The starting design is a 63-residue minibinder of three helices, modelled against the bacterial RNA polymerase sigma factor SigS.

Target sequence: MDQNKTRELTLKEFENIFNRLYDSLCLFAYKYVNDLDLSEDIVQNVFIKVWEDKVSFRDQDKLMGFFYTAVKNRSLDFLRSKYAKDVKAYSPQDIETLQTENYFLSEAIVLETSDIIERTIQSLPNKCAEVMRLSIGGCTNKEIAEEMNISVYTVKEYKKIAYQKFRKTLGYLRIK

Starting design: MYEDIKEALSNPNVSDELLLEFLQAYDKYEQARKNEGSSEEELAEAKRKLARVQRKVIKEASQ

Modelled complex:
């Protein structure tokens, strides 16, 4: 970040910020509202407000924090409105807890997902695991077939087994 | 978010192709995160791609 002083965003900088943050901000809003369409509306409205109000930033590092905070606050405003209409949906303590949550992706969540993926691959029959490691690495079915000296049909069969296992393992923590 | 993406990936509406796309994006992010030689730009790009695929997964799962 090369800016230490508050200044207006150029159109190019605004567009770059949008392209960098939109998907992450939508996922962040989704954590609060559990509705992807609403999440996209919230995030889009934040970007519109920033552009219309000519919001200035001291430096680029604080830019990300500003957007996450704005999206969080808008998401919480929606929940408070919903809470006033449907008291059973959320308690005041639940809303207060959401307000204090970290707005950046957690390294712990990333590491736990990595463990599940690796354990799933390790649980596969050896040939299925080899096919999936090559697939995850970007190899096409034809390239995998050549590398393993098997038919493309067999590659597809091994992938089917692997996908079924991934879906089961990734869903495990969701099911009691 | 973590619970929602896991639930979405298990949803039959999410194609095998999108599941693979998620695994690929996640692997690239993990490689960039663990690789001491990775630039901040490489890590940020991998993170952005992963977020994009996560949003696709949630969208497909909700249809």
């Amino acid at each position: 970040m090369d800016q230490n002083k508050t200044r207006e965003l150029t159109l190019k900088e605004f567009e770059n910020i949008f392209n960098r943050l939109y998907d992450s901000l939508c996922l962040f809003a989704y954590k609060y509202v559990n509705d992807l369409d609403l999440s996209e509306d919230i995030v889009q409205n934040v970007f519109i407000k920033v552009w219309e109000d000519k919001v200035s930033f001291r430096d680029q590092d604080k830019l990300m924090g500003f957007f996450y905070t704005a999206v969080k606050n808008r998401s919480l405003d929606f929940l408070r409105s919903k809470y006033a209409k449907d008291v059973k949906a959320y308690s005041p303590q639940d809303i207060e807890t959401l307000q204090t949550e970290n707005y950046f992706l957690s390294e712990a969540i990333v590491l736990e997902t990595s463990d599940i993926i690796e354990r799933t691959i390790q649980s596969l029959p050896n040939k299925c695991a080899e096919v999936m490691r090559l697939s995850i690495g970007g190899c096409t079915n034809k390239e995998i077939a050549e590398e393993m000296n098997i038919s493309v049909y067999t590659v597809k069969e091994y992938k089917k087994i692997a996908y079924q296992k991934f879906r089961k393992t990734l869903g495990y923590l969701r099911i009691k | 978010m973590y619970e929602d993406i896991k639930e979405a990936l298990s949803n039959p509406n999410v194609s095998d192709e999108l599941l693979l796309e998620f695994l690929q994006a996640y692997d690239k992010y993990e490689q960039a995160r663990k690789n001491e030689g990775s630039s901040e730009e490489e890590l940020a790009e991998a993170k952005r791609k992963l977020a994009r695929v996560q949003r696709k997964v949630i969208k497909e799962a909700s249809q």

The binder's first helix and following loop lie by target Leu170 and Arg167. Its second helix covers a largely hydrophobic surface including target Val110, Ile117, Ile136 and Phe166, and its third reaches target Asp23, Tyr30, Leu36 and Glu40. All structures and binding outcomes here are computed, not measured. Each round is compared with the parent sequence, the best design so far.

## Round 1

Q: Is p.Leu23Ser/p.Tyr26Val/p.Arg52Lys likely to strengthen binding?

A: No, it is predicted to weaken it. Binder Ser23 keeps target Ile136 but loses Ile117 and Phe166, while binder Val26 trades target Ser114 and Ile117 for Thr113. Binder Lys52 lacks the arginine's salt bridge to target Asp23. Thinner hydrophobic cover is a plausible cause, though no change is isolated.

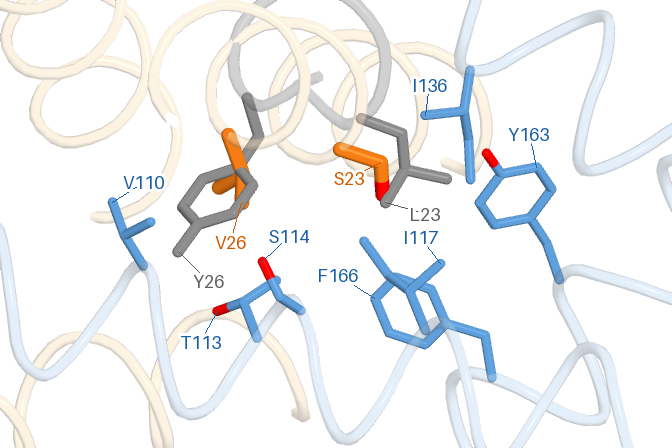
p.Tyr26Val/p.Leu23Ser near target Val110, Ile117 and Ile136, with old side chains gray, new ones orange and target residues blue. Each close-up shows one of several predicted models, with close polar atoms joined by dashes; the discussion ignores those that don't recur across predictions.

## Round 2

Q: Does binding survive p.Val14Trp/p.Ile58Tyr intact?

A: No, predicted binding weakens. The tryptophan adds contact with target Leu170 and Leu173, but the tyrosine leaves the isoleucine's place against target Tyr30 and Leu36. The binder shifts, perhaps to accommodate the larger rings.

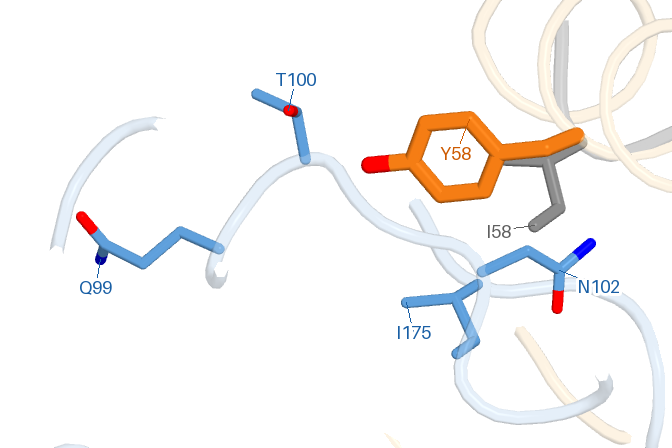
p.Ile58Tyr near target Asn102 and Ile175, with the old binder laid onto the new pose.

## Round 3

Q: What does p.Gln24Glu/p.Glu60Lys do to affinity?

A: It lowers the computed affinity. Binder Gln24 hydrogen-bonds to the backbone of target Ser135; glutamate, lacking the amide donor, keeps only the contact with target Ile136. Binder position 60 has no stable contact either way, so the lost bond is the likelier explanation.

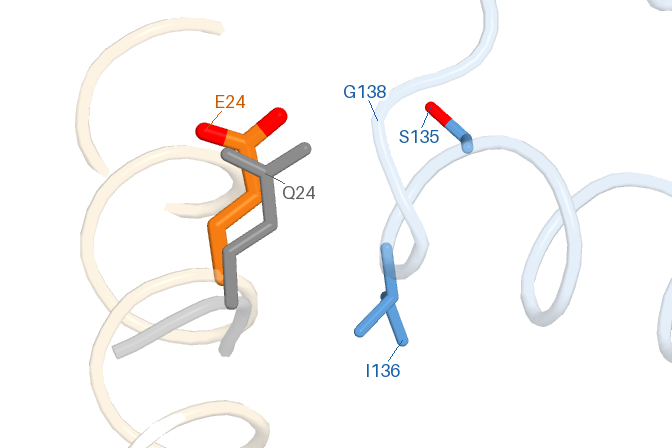
p.Gln24Glu beside target Ser135, Ile136 and Gly138.

## Round 4

Q: Does the p.Lys6Tyr/p.Ser10Ala variant enhance binding?

A: Yes, it enhances predicted binding and becomes the parent sequence. Binder Lys6 lay against target Ile116 and Leu170; the tyrosine meets target Leu170 and Leu173 and hydrogen-bonds to Thr113. A ring with a polar tip seems suited to this mixed surface. Binder position 10 only grazes the target before and after, though it may contribute.

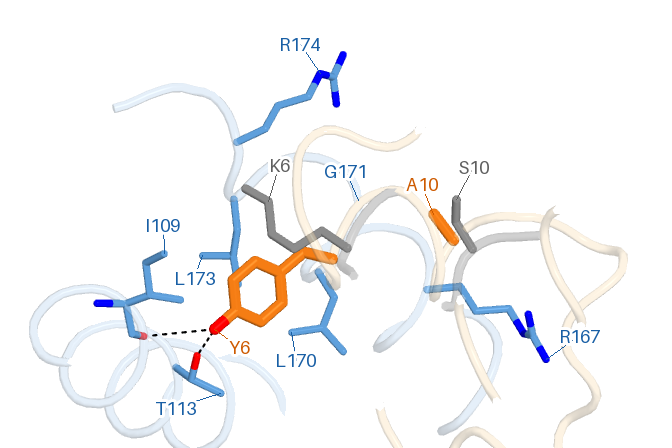
p.Lys6Tyr/p.Ser10Ala near target Thr113, Arg167, Leu170 and Leu173.

## Round 5

Q: Would you expect p.Leu23Ala/p.Asp27Phe to help the binder engage?

A: No, it is expected to hinder engagement severely. The binder cannot be placed reliably, so its new contacts are unknown. Alanine may leave a gap where leucine met target Ile117, Ile136 and Phe166, and phenylalanine may crowd the aspartate's spot by target Ile136.

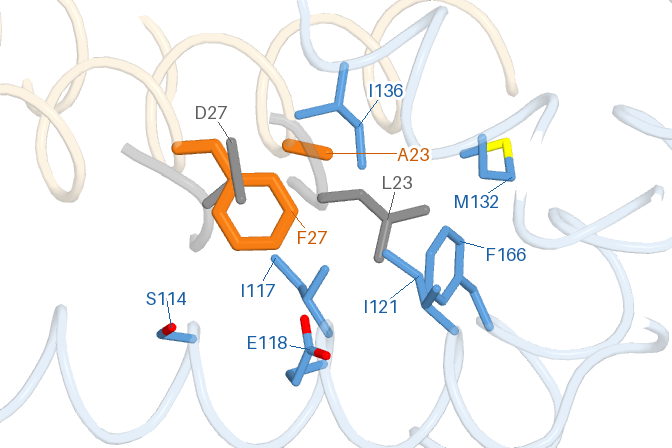
p.Leu23Ala/p.Asp27Phe with target Ile117, Ile136 and Phe166.

## Round 6

Q: If I introduce p.Glu30Asn/p.Arg55Leu, what happens to binding?

A: Predicted binding stays put, and the parent sequence stands. Binder position 55 gives up salt bridges to target Asp23 and Glu40, but the leucine rests against target Asp23, Cys26 and Leu27, which may compensate. Binder position 30 remains peripheral.

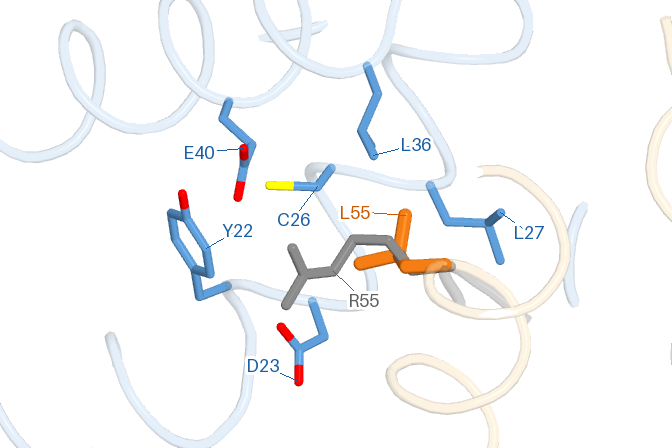
p.Arg55Leu among target Asp23, Cys26, Leu27 and Glu40.

## Round 7

Q: Is p.Leu9Lys/p.Arg55Tyr likely to strengthen binding?

A: No, weaker binding is predicted. The lysine loses the leucine's contact with target Leu170 and its backbone hydrogen bond to Arg167. The binder moves, and its Asn11 and Ser15 also release that arginine. Binder Tyr55 stays engaged, hydrogen-bonding to target Glu40, but cannot form salt bridges. The loosened loop may be the greater cost.

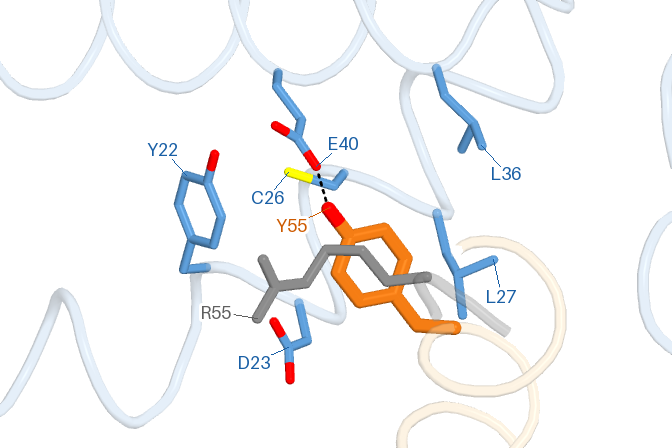
p.Arg55Tyr among target Asp23, Leu27, Leu36 and Glu40.

## Round 8

Q: Does binding survive p.Leu9Phe/p.Arg33Val intact?

A: Yes, modelled binding is intact, though neither change is kept. Phenylalanine, hydrophobic like leucine, preserves the contact with target Leu170 and the backbone bond to Arg167. Binder position 33 has no lasting contact in either design.

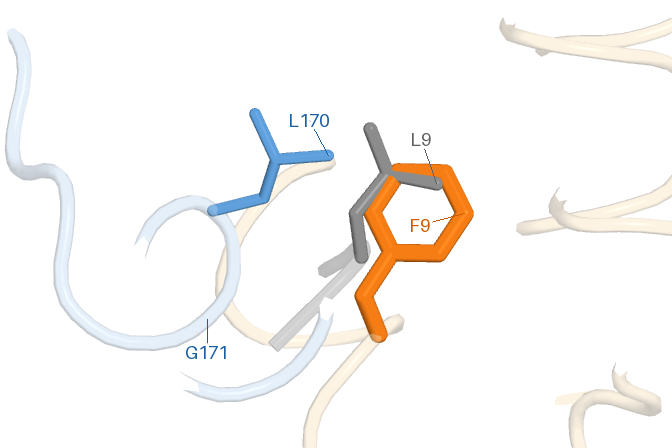
p.Leu9Phe beside target Leu170 and Gly171.

## Round 9

Q: What does p.Asp4Glu/p.Ala25Ser/p.Tyr26Phe do to affinity?

A: It raises the predicted affinity, and all three changes enter the parent sequence. The longer binder Glu4 reaches target Tyr30. Binder Phe26 sheds the tyrosine's hydrogen bonds to the target backbone yet still covers target Val110, Thr113, Ser114 and Ile117, suggesting the hydroxyl is dispensable. Binder Ser25 makes no persistent contact, while binder Arg33 gains a salt bridge to target Glu107. No single change can take the credit.

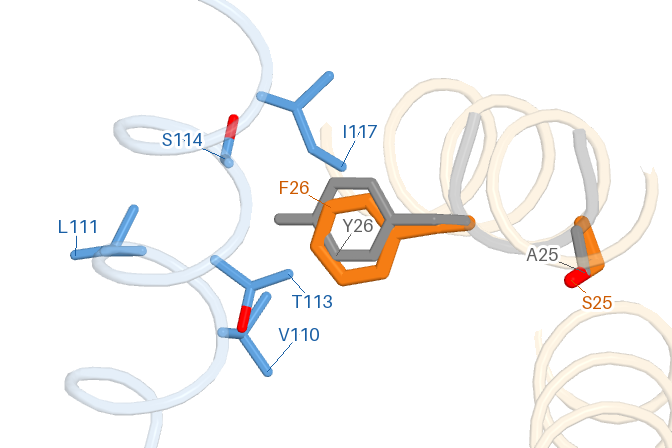
p.Tyr26Phe/p.Ala25Ser near target Val110, Thr113, Ser114 and Ile117.

## Round 10

Q: Does the p.Leu9Ala/p.Lys47Leu variant enhance binding?

A: No, computed binding is essentially unaltered, and the parent sequence stays. Alanine only brushes target Arg167 and Leu170, which the leucine held. New contacts may offset this: binder Leu47 meets target Leu105, and binder Tyr2 and Ile5 reach target Tyr103 and Phe104.

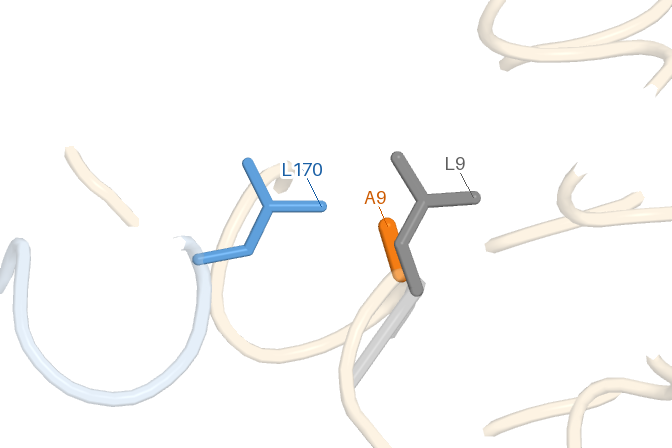
p.Leu9Ala beside target Leu170.

## Round 11

Q: Would you expect p.Tyr6Asp/p.Ser15Ala/p.Leu20Val to help the binder engage?

A: No, predicted engagement is far poorer. The aspartate loses the tyrosine's hydrogen bond to target Thr113 and its contact with Leu170. Binder position 15 loses its backbone bond to target Arg167, and the shorter binder Val20 keeps target Tyr163 but not Ser135 or Ile136. These losses probably add up.

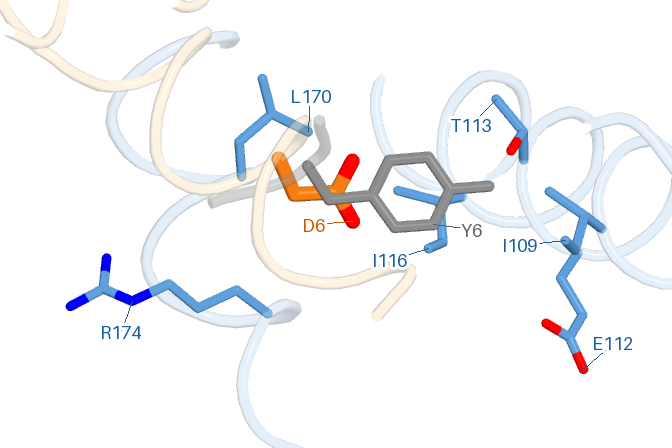
p.Tyr6Asp near target Thr113, Ile116, Leu170 and Arg174.

## Round 12

Q: If I introduce p.Tyr6Leu/p.Leu9Trp/p.Pro12Tyr, what happens to binding?

A: Predicted binding decreases. Binder Leu6 touches target Leu173 instead of Thr113, Ile116 and Leu170, and has no hydroxyl to offer. Binder Trp9 keeps target Leu170 but loses the backbone bond to Arg167, as does binder Asn11 in the altered pose. Binder Tyr12 gains contact with target Arg167 and Lys168, apparently too little to compensate.

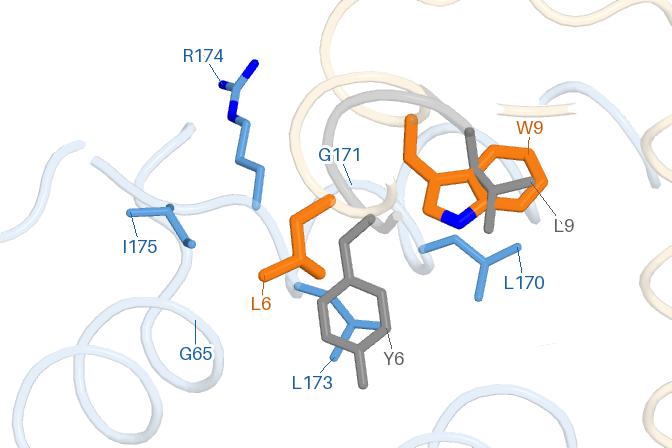
p.Tyr6Leu/p.Leu9Trp near target Leu170 and Leu173, with the old binder laid onto the new pose.

## Round 13

Q: Is p.Tyr6Val/p.Phe26Met/p.Ile58Arg likely to strengthen binding?

A: No, it is predicted to weaken it greatly. Valine forfeits the hydrogen bond to target Thr113, methionine keeps most of the phenylalanine's contacts, and arginine abandons target Tyr30 and Leu36 as the binder repositions. A charged side chain probably suits that hydrophobic patch poorly, though the blame may be shared.

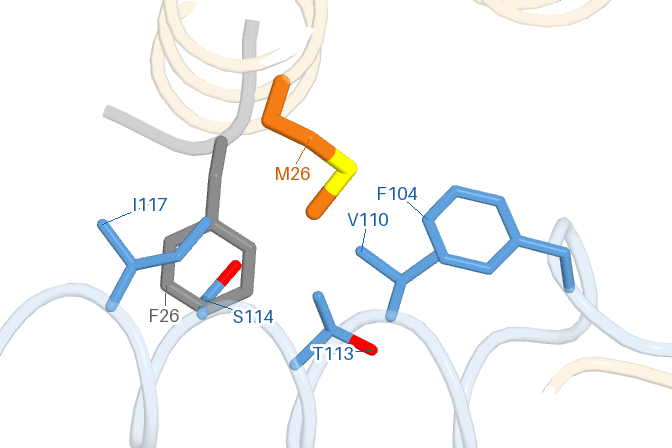
p.Phe26Met near target Val110, Thr113 and Ile117.

## Round 14

Q: Does binding survive p.Glu7Gln/p.Asp27His/p.Lys59Arg intact?

A: Yes, it is predicted to hold, and the parent sequence is retained. Histidine leans on target Ile136 as the aspartate did. Binder positions 7 and 59 at most skim the target, which may explain their tolerance.

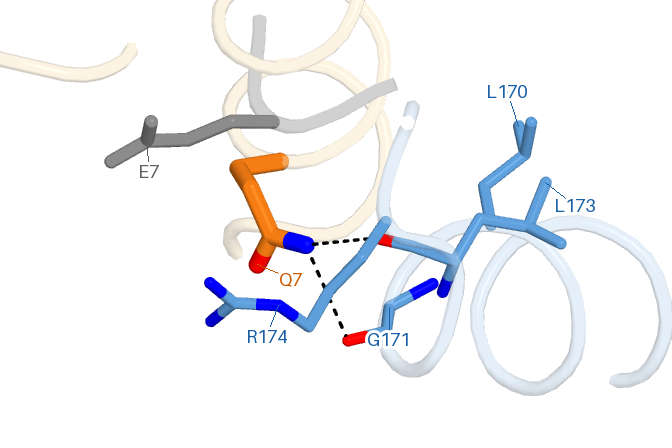
p.Glu7Gln near target Leu170, Gly171, Leu173 and Arg174.

## Round 15

Q: What does p.Met1Phe/p.Leu19Met/p.Arg48His do to affinity?

A: Nothing meaningful; computed affinity holds steady, and nothing is carried forward. Binder Phe1 makes a backbone hydrogen bond to target Lys31, and binder Met19 adds target Phe166 and Leu170. Binder His48 replaces a like-charge pairing with target Arg20 by a bond to its backbone. The contacts do not explain why no gain follows.

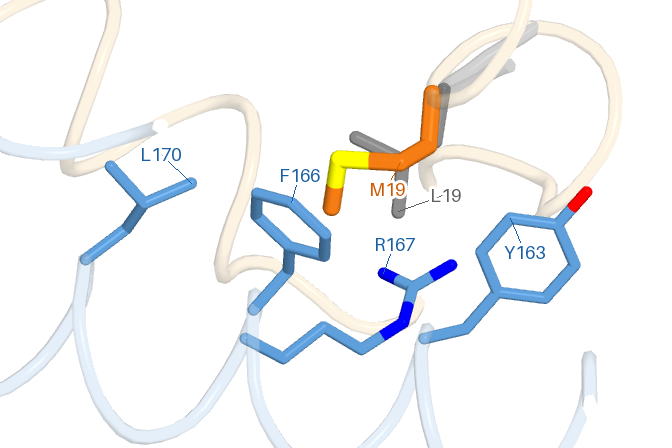
p.Leu19Met among target Tyr163, Phe166, Arg167 and Leu170.

## Round 16

Q: Does the p.Tyr2Leu/p.Ala51Ile/p.Arg55Leu variant enhance binding?

A: No, modelled binding is about the same, so the parent sequence remains. Binder position 2 loses its hydrogen bond to the backbone of target Leu173, and binder position 55 its salt bridges. Added contact may balance this, as binder Ile51 reaches target Ser24 and binder Leu55 reaches target Leu27.

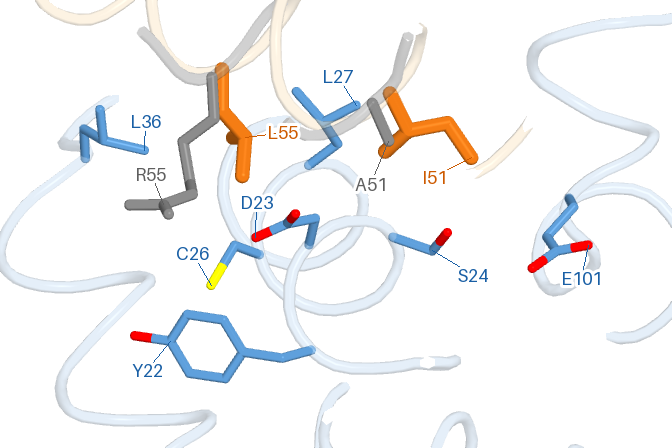
p.Arg55Leu/p.Ala51Ile near target Asp23, Ser24, Leu27 and Leu36.

## Round 17

Q: Would you expect p.Asp16Ser/p.Arg33Phe/p.Arg52Tyr to help the binder engage?

A: No, it is expected to hinder engagement. Serine reduces the salt bridge with target Arg167 to a hydrogen bond, phenylalanine touches target Glu107 without pairing its charge, and tyrosine leaves target Asp23. The binder settles differently, plausibly because those charge pairs helped orient it.

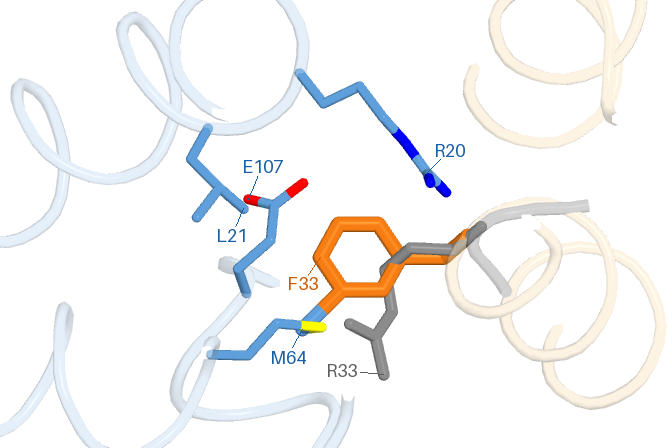
p.Arg33Phe near target Arg20 and Glu107, with the old binder laid onto the new pose.

## What SigS wants from a binder

The best design is that of round 9, carrying p.Asp4Glu/p.Lys6Tyr/p.Ser10Ala/p.Ala25Ser/p.Tyr26Phe. It is predicted to bind better than the start, with a confidently modelled interface.

Final design: MYEEIYEALANPNVSDELLLEFLQSFDKYEQARKNEGSSEEELAEAKRKLARVQRKVIKEASQ

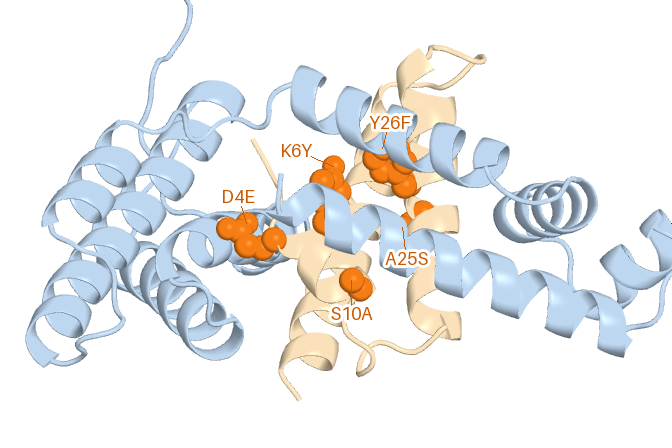
The final complex, with the target pale blue, the binder pale orange and side chains that differ from the start as orange spheres.

Because changes came in groups, each position's preference is an inference. The predictions favor substantial hydrophobic side chains on the binder's second helix, Leu20, Leu23 and Phe26, over target Val110, Ile117, Ile136 and Phe166, with binder Ile58 against target Tyr30 and Leu36. Around these they favor specific polar partners: binder Tyr6 for target Thr113, binder Gln24 for the backbone of target Ser135, binder Arg33 for target Glu107, and binder Asp16 with the preceding loop backbone for target Arg167.

Binder position 55 accepts arginine or leucine, and position 9 accepts leucine, phenylalanine or alanine. The predictions argue against shrinking binder Leu20 or Leu23, replacing Tyr6, making position 24 acidic, or placing lysine or tryptophan at 9 and tyrosine or arginine at 58.